Q: How does a small protein grip a site that combines a strand's exposed backbone, greasy side chains and scattered charges? The target is holo-[acyl-carrier-protein] synthase from Bacillales, and the binder is a 90-residue miniprotein.

Target sequence: MLEISRVSLLLEGRHGERFVERVLTPAERRLAADKGKRRAEFIAGRFAAKEAISKAFGCGIGHTIGFLDMEIVPDNAGRPVAAISRECWARLGITEPESYNTHITITHQSELASAFAVIERKE

Starting binder: SPADWKGVRMAIALIALPDDDGPIEFSDGYDADNPSDDDLLDAFREVFEEASRRMLAAVGDTEEYRRRLRALFEAHEAKLREVLEERRRR

Folding the sequences together gives this model.
Amino acid sequence: MLEISRVSLLLEGRHGERFVERVLTPAERRLAADKGKRRAEFIAGRFAAKEAISKAFGCGIGHTIGFLDMEIVPDNAGRPVAAISRECWARLGITEPESYNTHITITHQSELASAFAVIERKE
Amino acid sequence: SPADWKGVRMAIALIALPDDDGPIEFSDGYDADNPSDDDLLDAFREVFEEASRRMLAAVGDTEEYRRRLRALFEAHEAKLREVLEERRRR
């Protein structure tokens, strides 16, 4: 059984749409809808990425950073790019969000979804 | 808070559900002031190995899972090297 298949089971249950609505922004939900058989894989990857970003900020998912404060969409090269809401930056106490670079990668290997986040403060 | 950070932070999230109660595993995170490229690559390896050890303990230490984790490591390392190349050009 693949790890992505467990996300599939959650998505097929009566709580699946609530999970998607709690984790994905509207733009991400539109991207997921276009994935066909890879929808669960896509959702698991975004879930992993948002968890990694929150941990890199040092707080985890919670009051300061929620799932919907992060939007991960591809750039022109197809690379995932994270955008963090203005409200979230304010809760983090950051008035100059442009002082930070956030890099993410998302990958899958069978039943494992993995995301890596690097956040650097510019000089 | 983020304003108190050294210069770079990183974290890994692994999601593995081999049964109904399978884990989501994380590294504890990494924080460094003005790290070199080699420092970042070493830190990435340590962070990924920590998360991998926790994952294997939770789902069972099999050759299949080790192979999958190795493939994930290689994919993420390749992306980190691309980020480091971009940093050097600036």

A: Every structure and outcome here is a computer prediction, with no lab measurement behind it. The starting binder pairs its first strand with the target's backbone at A113, A115, A117 and I119. Its second helix lies across the target's sheet, with salt bridges toward both ends. Each variant makes one swap in the best design so far and is compared with that design.

Q: Is V to T at position 83, in the binder's second helix, harmful or helpful?

A: Neither, according to the prediction, so valine stays. Both side chains rest against target H103. Threonine has nearly the same branched shape as valine, which probably lets it do the same job despite its hydroxyl.

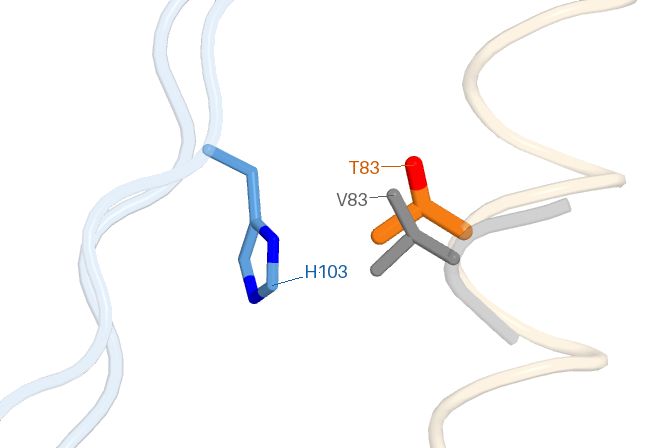
V to T at position 83, with the old side chain in gray, the new one in orange and target H103 in blue. Throughout, dashed lines are the polar contacts of just the one model drawn; the discussion ignores those that don't recur across predictions.

Q: If M to Q at position 10 were made, in the first strand, would binding suffer?

A: No, it is expected to hold steady, and methionine is retained. Methionine lies against target F116 and V118, whereas the more polar glutamine only grazes them. Close packing here seems dispensable.

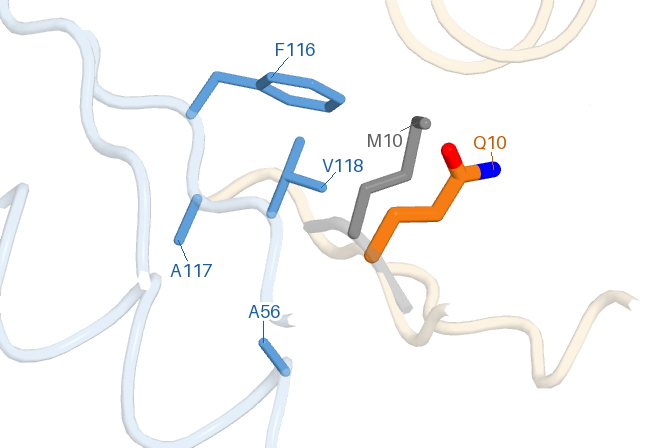
M to Q at position 10, with target A56, F116, A117 and V118.

Q: Is the variant with A to W at position 13, on the same strand, better, worse or the same?

A: Better, by prediction, and it becomes the best design so far. Alanine touches target A48 and A52. Tryptophan keeps A48 and the backbone hydrogen bond to A115, and reaches target E51 and K55. Its broad ring plausibly covers the hydrocarbon stems of those charged residues, although binder L17 loses its contacts with target R6.

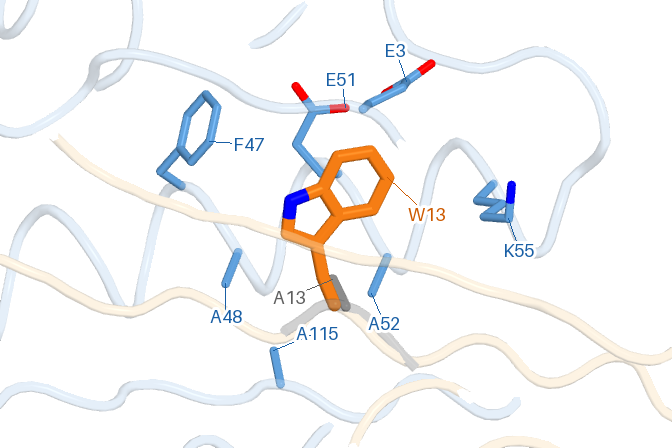
A to W at position 13, with target residues including A48, E51, A52 and K55.

Q: Would the variant with L to I at position 72, in the second helix, bind the target better or worse than the best design so far?

A: Better in the model, so isoleucine is carried forward. It keeps leucine's contacts with target T107, Q109, L112 and S114 and drops H108, while binder W13 gains a backbone hydrogen bond to target S114. Branching nearer the backbone may let the helix settle differently, but the contacts offer no firm explanation.

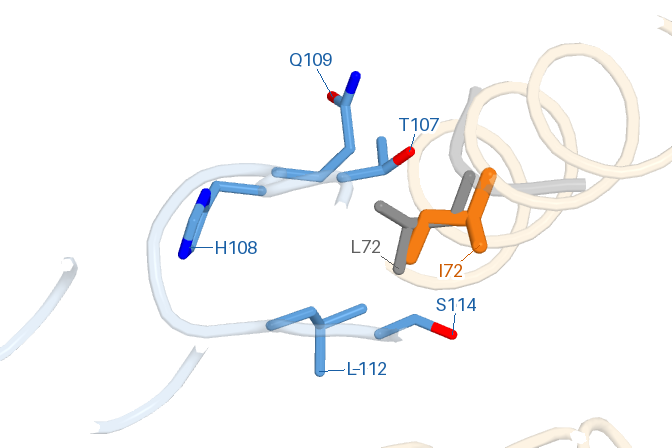
L to I at position 72, with target T107, H108, Q109, L112 and S114.

Q: Does V to A at position 83 tend to improve or spoil binding?

A: It spoils predicted binding badly, and valine stays. Alanine loses the contact with target H103, and the whole binder shifts. Since threonine is tolerated, this helix position probably needs enough bulk to reach the histidine more than it needs a purely greasy surface.

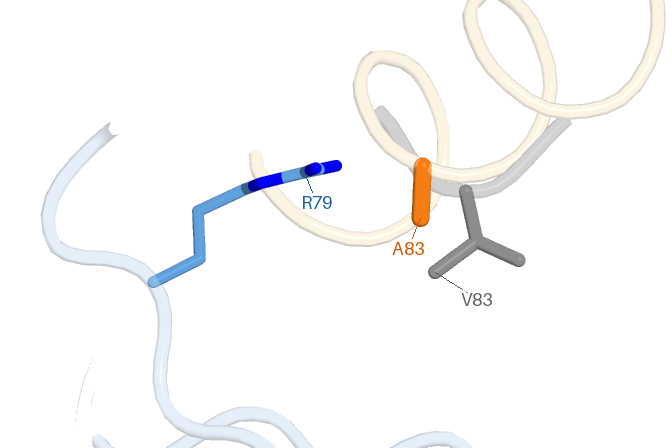
V to A at position 83, with target R79 and the old binder overlaid on the new pose.

Q: Is binding better after A to Y at position 11, in the first strand, or not?

A: Not better; the prediction is unchanged, and alanine remains. Both residues touch target A52, K55 and A56 and pair with the backbone of A117. There seems to be room for a ring, but it finds no new partner.

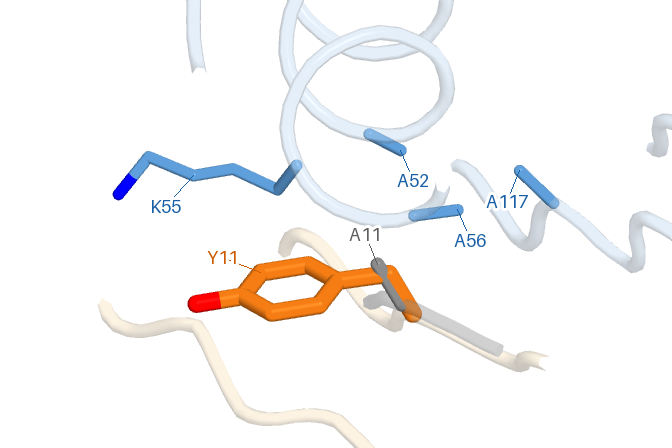
A to Y at position 11, with target A52, K55, A56 and A117.

Q: Is D to V at position 21, in a binder loop, harmful or helpful?

A: Apparently neither, as modelled, so the swap is set aside. Neither residue makes lasting contact with the target, which may be why removing the charge matters little.

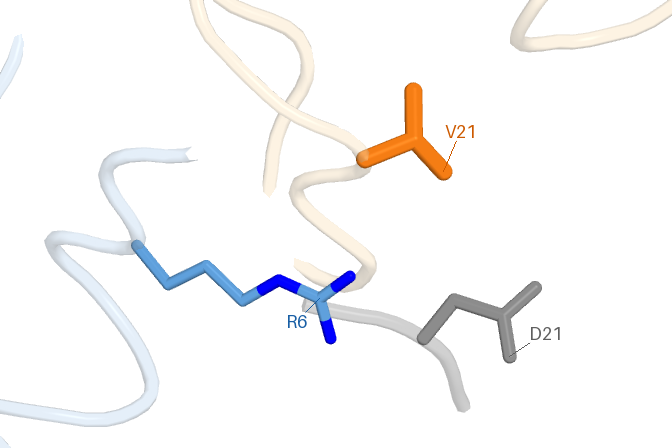
D to V at position 21, with target R6 and the old binder overlaid on the new pose.

Q: Would binding suffer with R to N at position 87, near the end of the second helix?

A: Yes, predicted binding suffers greatly, so arginine stays. It forms a salt bridge with target E120 and a hydrogen bond to the backbone of target R121. Asparagine, shorter and neutral, loses both and only brushes E120. Reach and positive charge are the likely missing ingredients.

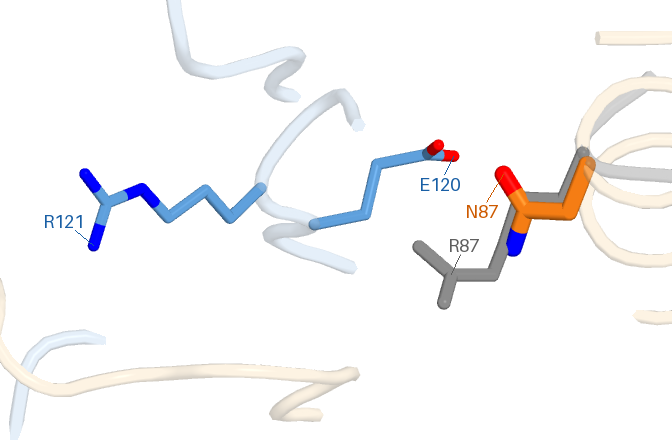
R to N at position 87, with target E120 and R121.

Q: Back in the loop, is D to E at position 21 better, worse or the same?

A: The same in the prediction, and aspartate is kept. Glutamate carries the charge one carbon farther out but still finds no stable partner on the target.

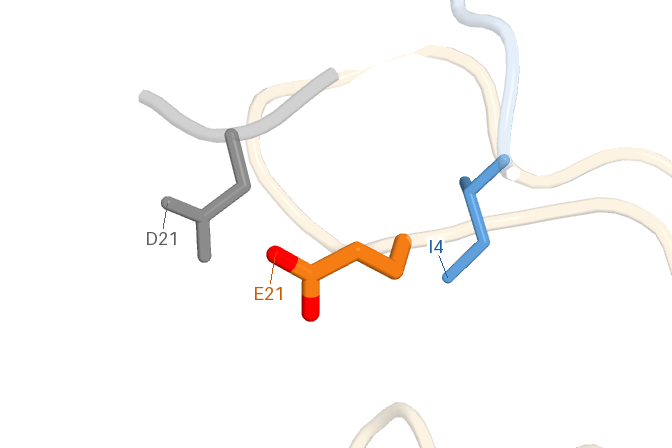
D to E at position 21, with target I4 and the old binder overlaid on the new pose.

Q: Would the variant with W to G at position 13 bind better or worse than the best design so far?

A: Worse, as computed, so tryptophan stays. Glycine preserves the backbone hydrogen bonds to target S114 and A115 but gives up the ring's contacts with A48, E51, A52 and K55. Together with the alanine comparison, this suggests that covering that target helix adds to what strand pairing provides.

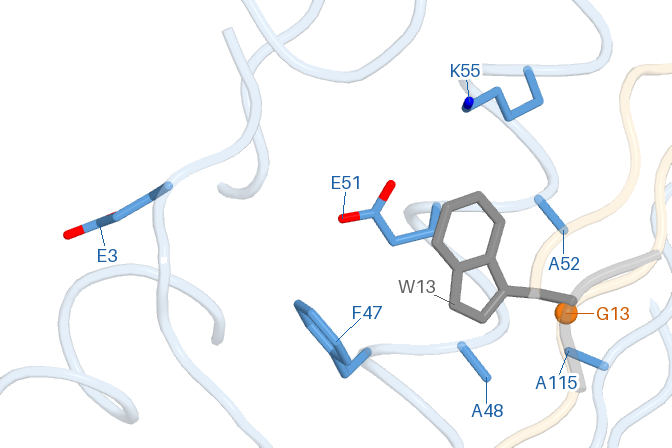
W to G at position 13, with target residues including A48, E51, K55 and A115.

Q: Does K to Y at position 6, in the loop before the first strand, improve or spoil binding?

A: It seems to do neither in the model, and lysine remains. Tyrosine leans on target R121, which lysine only skims, but that closer contact brings no evident benefit.

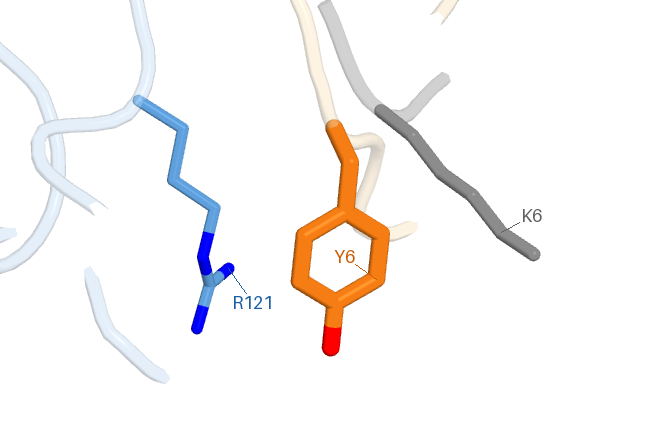
K to Y at position 6, with target R121.

Q: Is binding better after R to K at position 68, in the second helix?

A: No, it is predicted to be unchanged, so arginine is retained. Lysine keeps the salt bridge with target E111 and the contact with Q109, trading S110 for L112. Either positive side chain appears to serve.

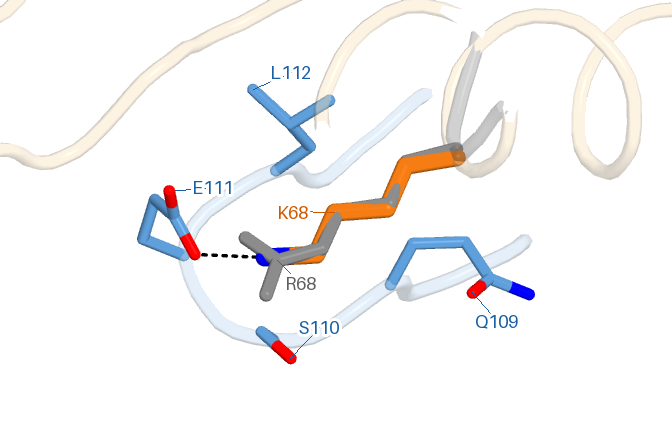
R to K at position 68, with target Q109, S110, E111 and L112.

Q: Farther along that helix, is L to F at position 80 harmful or helpful?

A: Harmful, the prediction says, and leucine stays. Phenylalanine keeps target F116 and adds V118, but binder R87 loses its hydrogen bond to target R121, and binder R90 its salt bridge with target E120. The larger ring may nudge the helix end away from those partners.

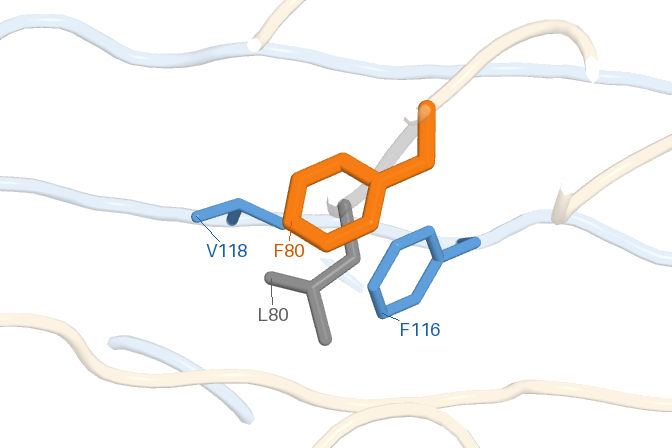
L to F at position 80, with target F116 and V118.

Q: If A to F at position 71 were made, also in that helix, would binding suffer?

A: No, modelled binding holds steady, and alanine is kept. Phenylalanine touches target T107 as well as the original Q109. These polar neighbours may offer an aromatic ring little reward.

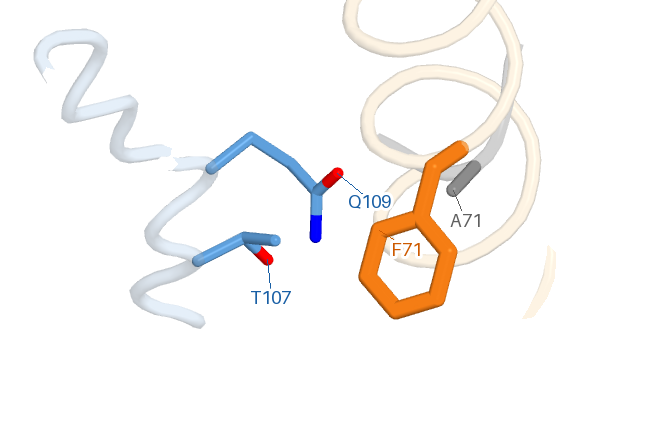
A to F at position 71, with target T107 and Q109.

Q: Is F to V at position 26, in the second strand, better, worse or the same?

A: Better, as predicted, and valine is carried forward. Phenylalanine touches target E51 and K55 in the starting binder, but by this stage neither it nor valine holds a target contact, so the contacts do not explain the gain. Valine generally suits strands, making an effect on the binder's own fold possible.

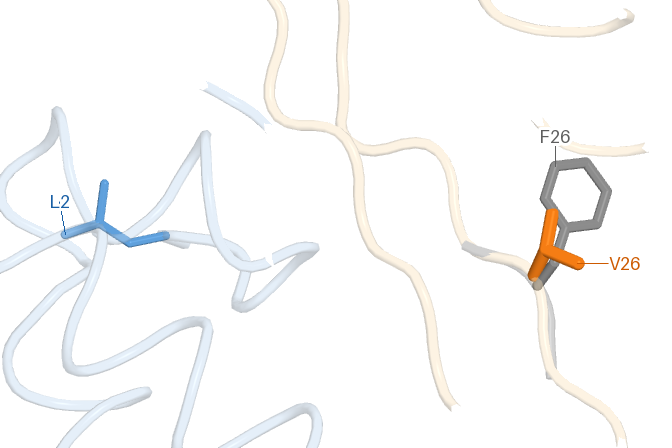
F to V at position 26, with target L2.

Q: Would the variant with E to D at position 82, in the second helix, bind better or worse?

A: Neither; it is expected to bind about the same, and glutamate stays. The shorter aspartate loses the salt bridge with target R79, suggesting that this pair contributes little.

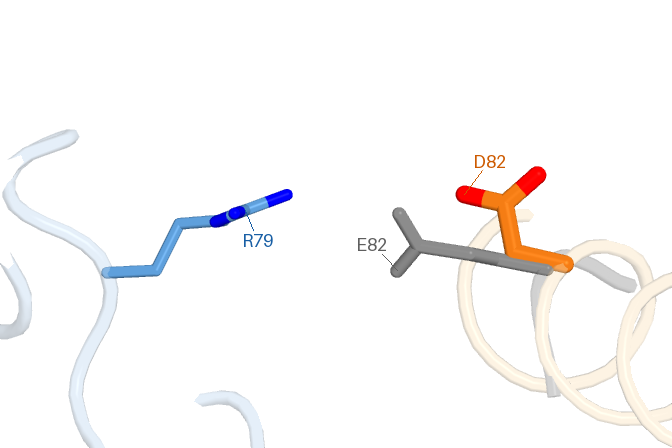
E to D at position 82, with target R79.

Q: Does R to K at position 9, in the first strand, tend to improve or spoil binding?

A: Neither, by prediction, so arginine remains. Lysine still touches target A56 and pairs with the backbone of I119. The lost hydrogen bond to the backbone of target F57 appears expendable.

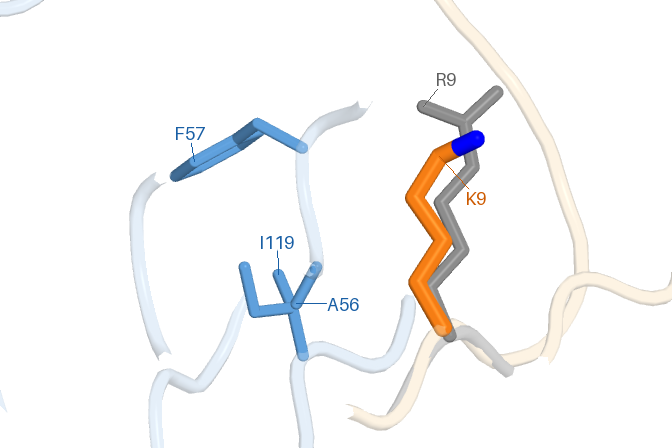
R to K at position 9, with target A56, F57 and I119.

Q: Is binding better after R to L at position 87, or not?

A: It is predicted to be far worse, and arginine stays. Leucine still lies against target E120 but cannot form the salt bridge or the hydrogen bond to target R121. With asparagine also faring badly, those interactions probably matter more than simple contact at this helix end.

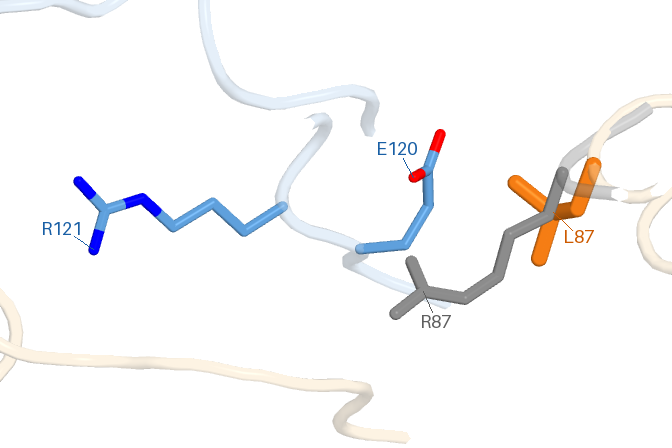
R to L at position 87, with target E120 and R121.

Q: Is M to G at position 10 harmful or helpful?

A: Very harmful in the model, so methionine is kept. Glycine loses the packing against target F116 and V118, and binder W13 loses touch with target A52. Glutamine loosens that packing without penalty, so the likelier cause is having no side chain at all, which could leave the pairing strand too flexible.

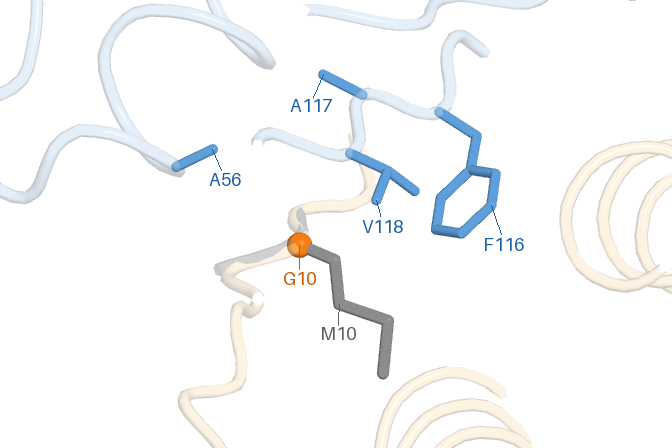
M to G at position 10, with target A56, F116, A117 and V118.

Q: Which design is best overall?

A: The one combining A to W at position 13, L to I at position 72 and F to V at position 26. It is predicted to bind far better than the start, with a confidently modelled interface.

Its sequence: SPADWKGVRMAIWLIALPDDDGPIEVSDGYDADNPSDDDLLDAFREVFEEASRRMLAAVGDTEEYRRRLRAIFEAHEAKLREVLEERRRR

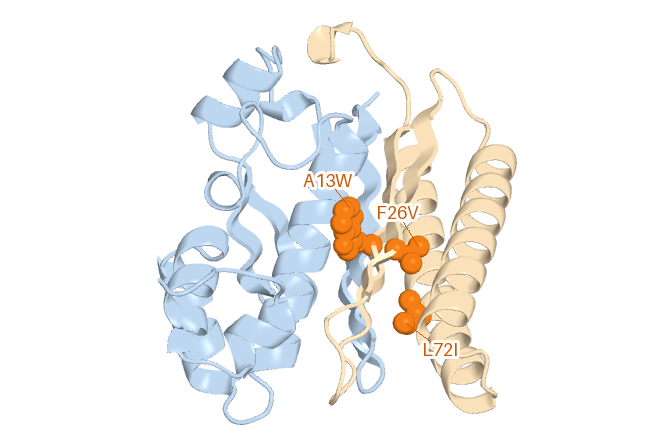
The final complex, with the target in pale blue, the binder in pale orange and side chains that differ from the start as orange spheres.

Q: What does this target want from a binder?

A: The predictions favor a strand that pairs with the target's backbone through binder positions 9, 11, 13 and 15. Position 13 does best with a broad ring against the target helix from A48 to K55. Position 10 accepts methionine or glutamine, and the second strand prefers valine to phenylalanine at 26.

Along the binder's second helix, they favor isoleucine over leucine at 72, leucine over phenylalanine at 80, a branched valine or threonine at 83 against target H103, and arginine at 87 to engage target E120 and R121. Either arginine or lysine suits 68, opposite target E111.

They argue against glycine at 10 or 13, alanine at 83 and neutral replacements at 87, and give little reason to add aromatic bulk at 6, 11 or 71.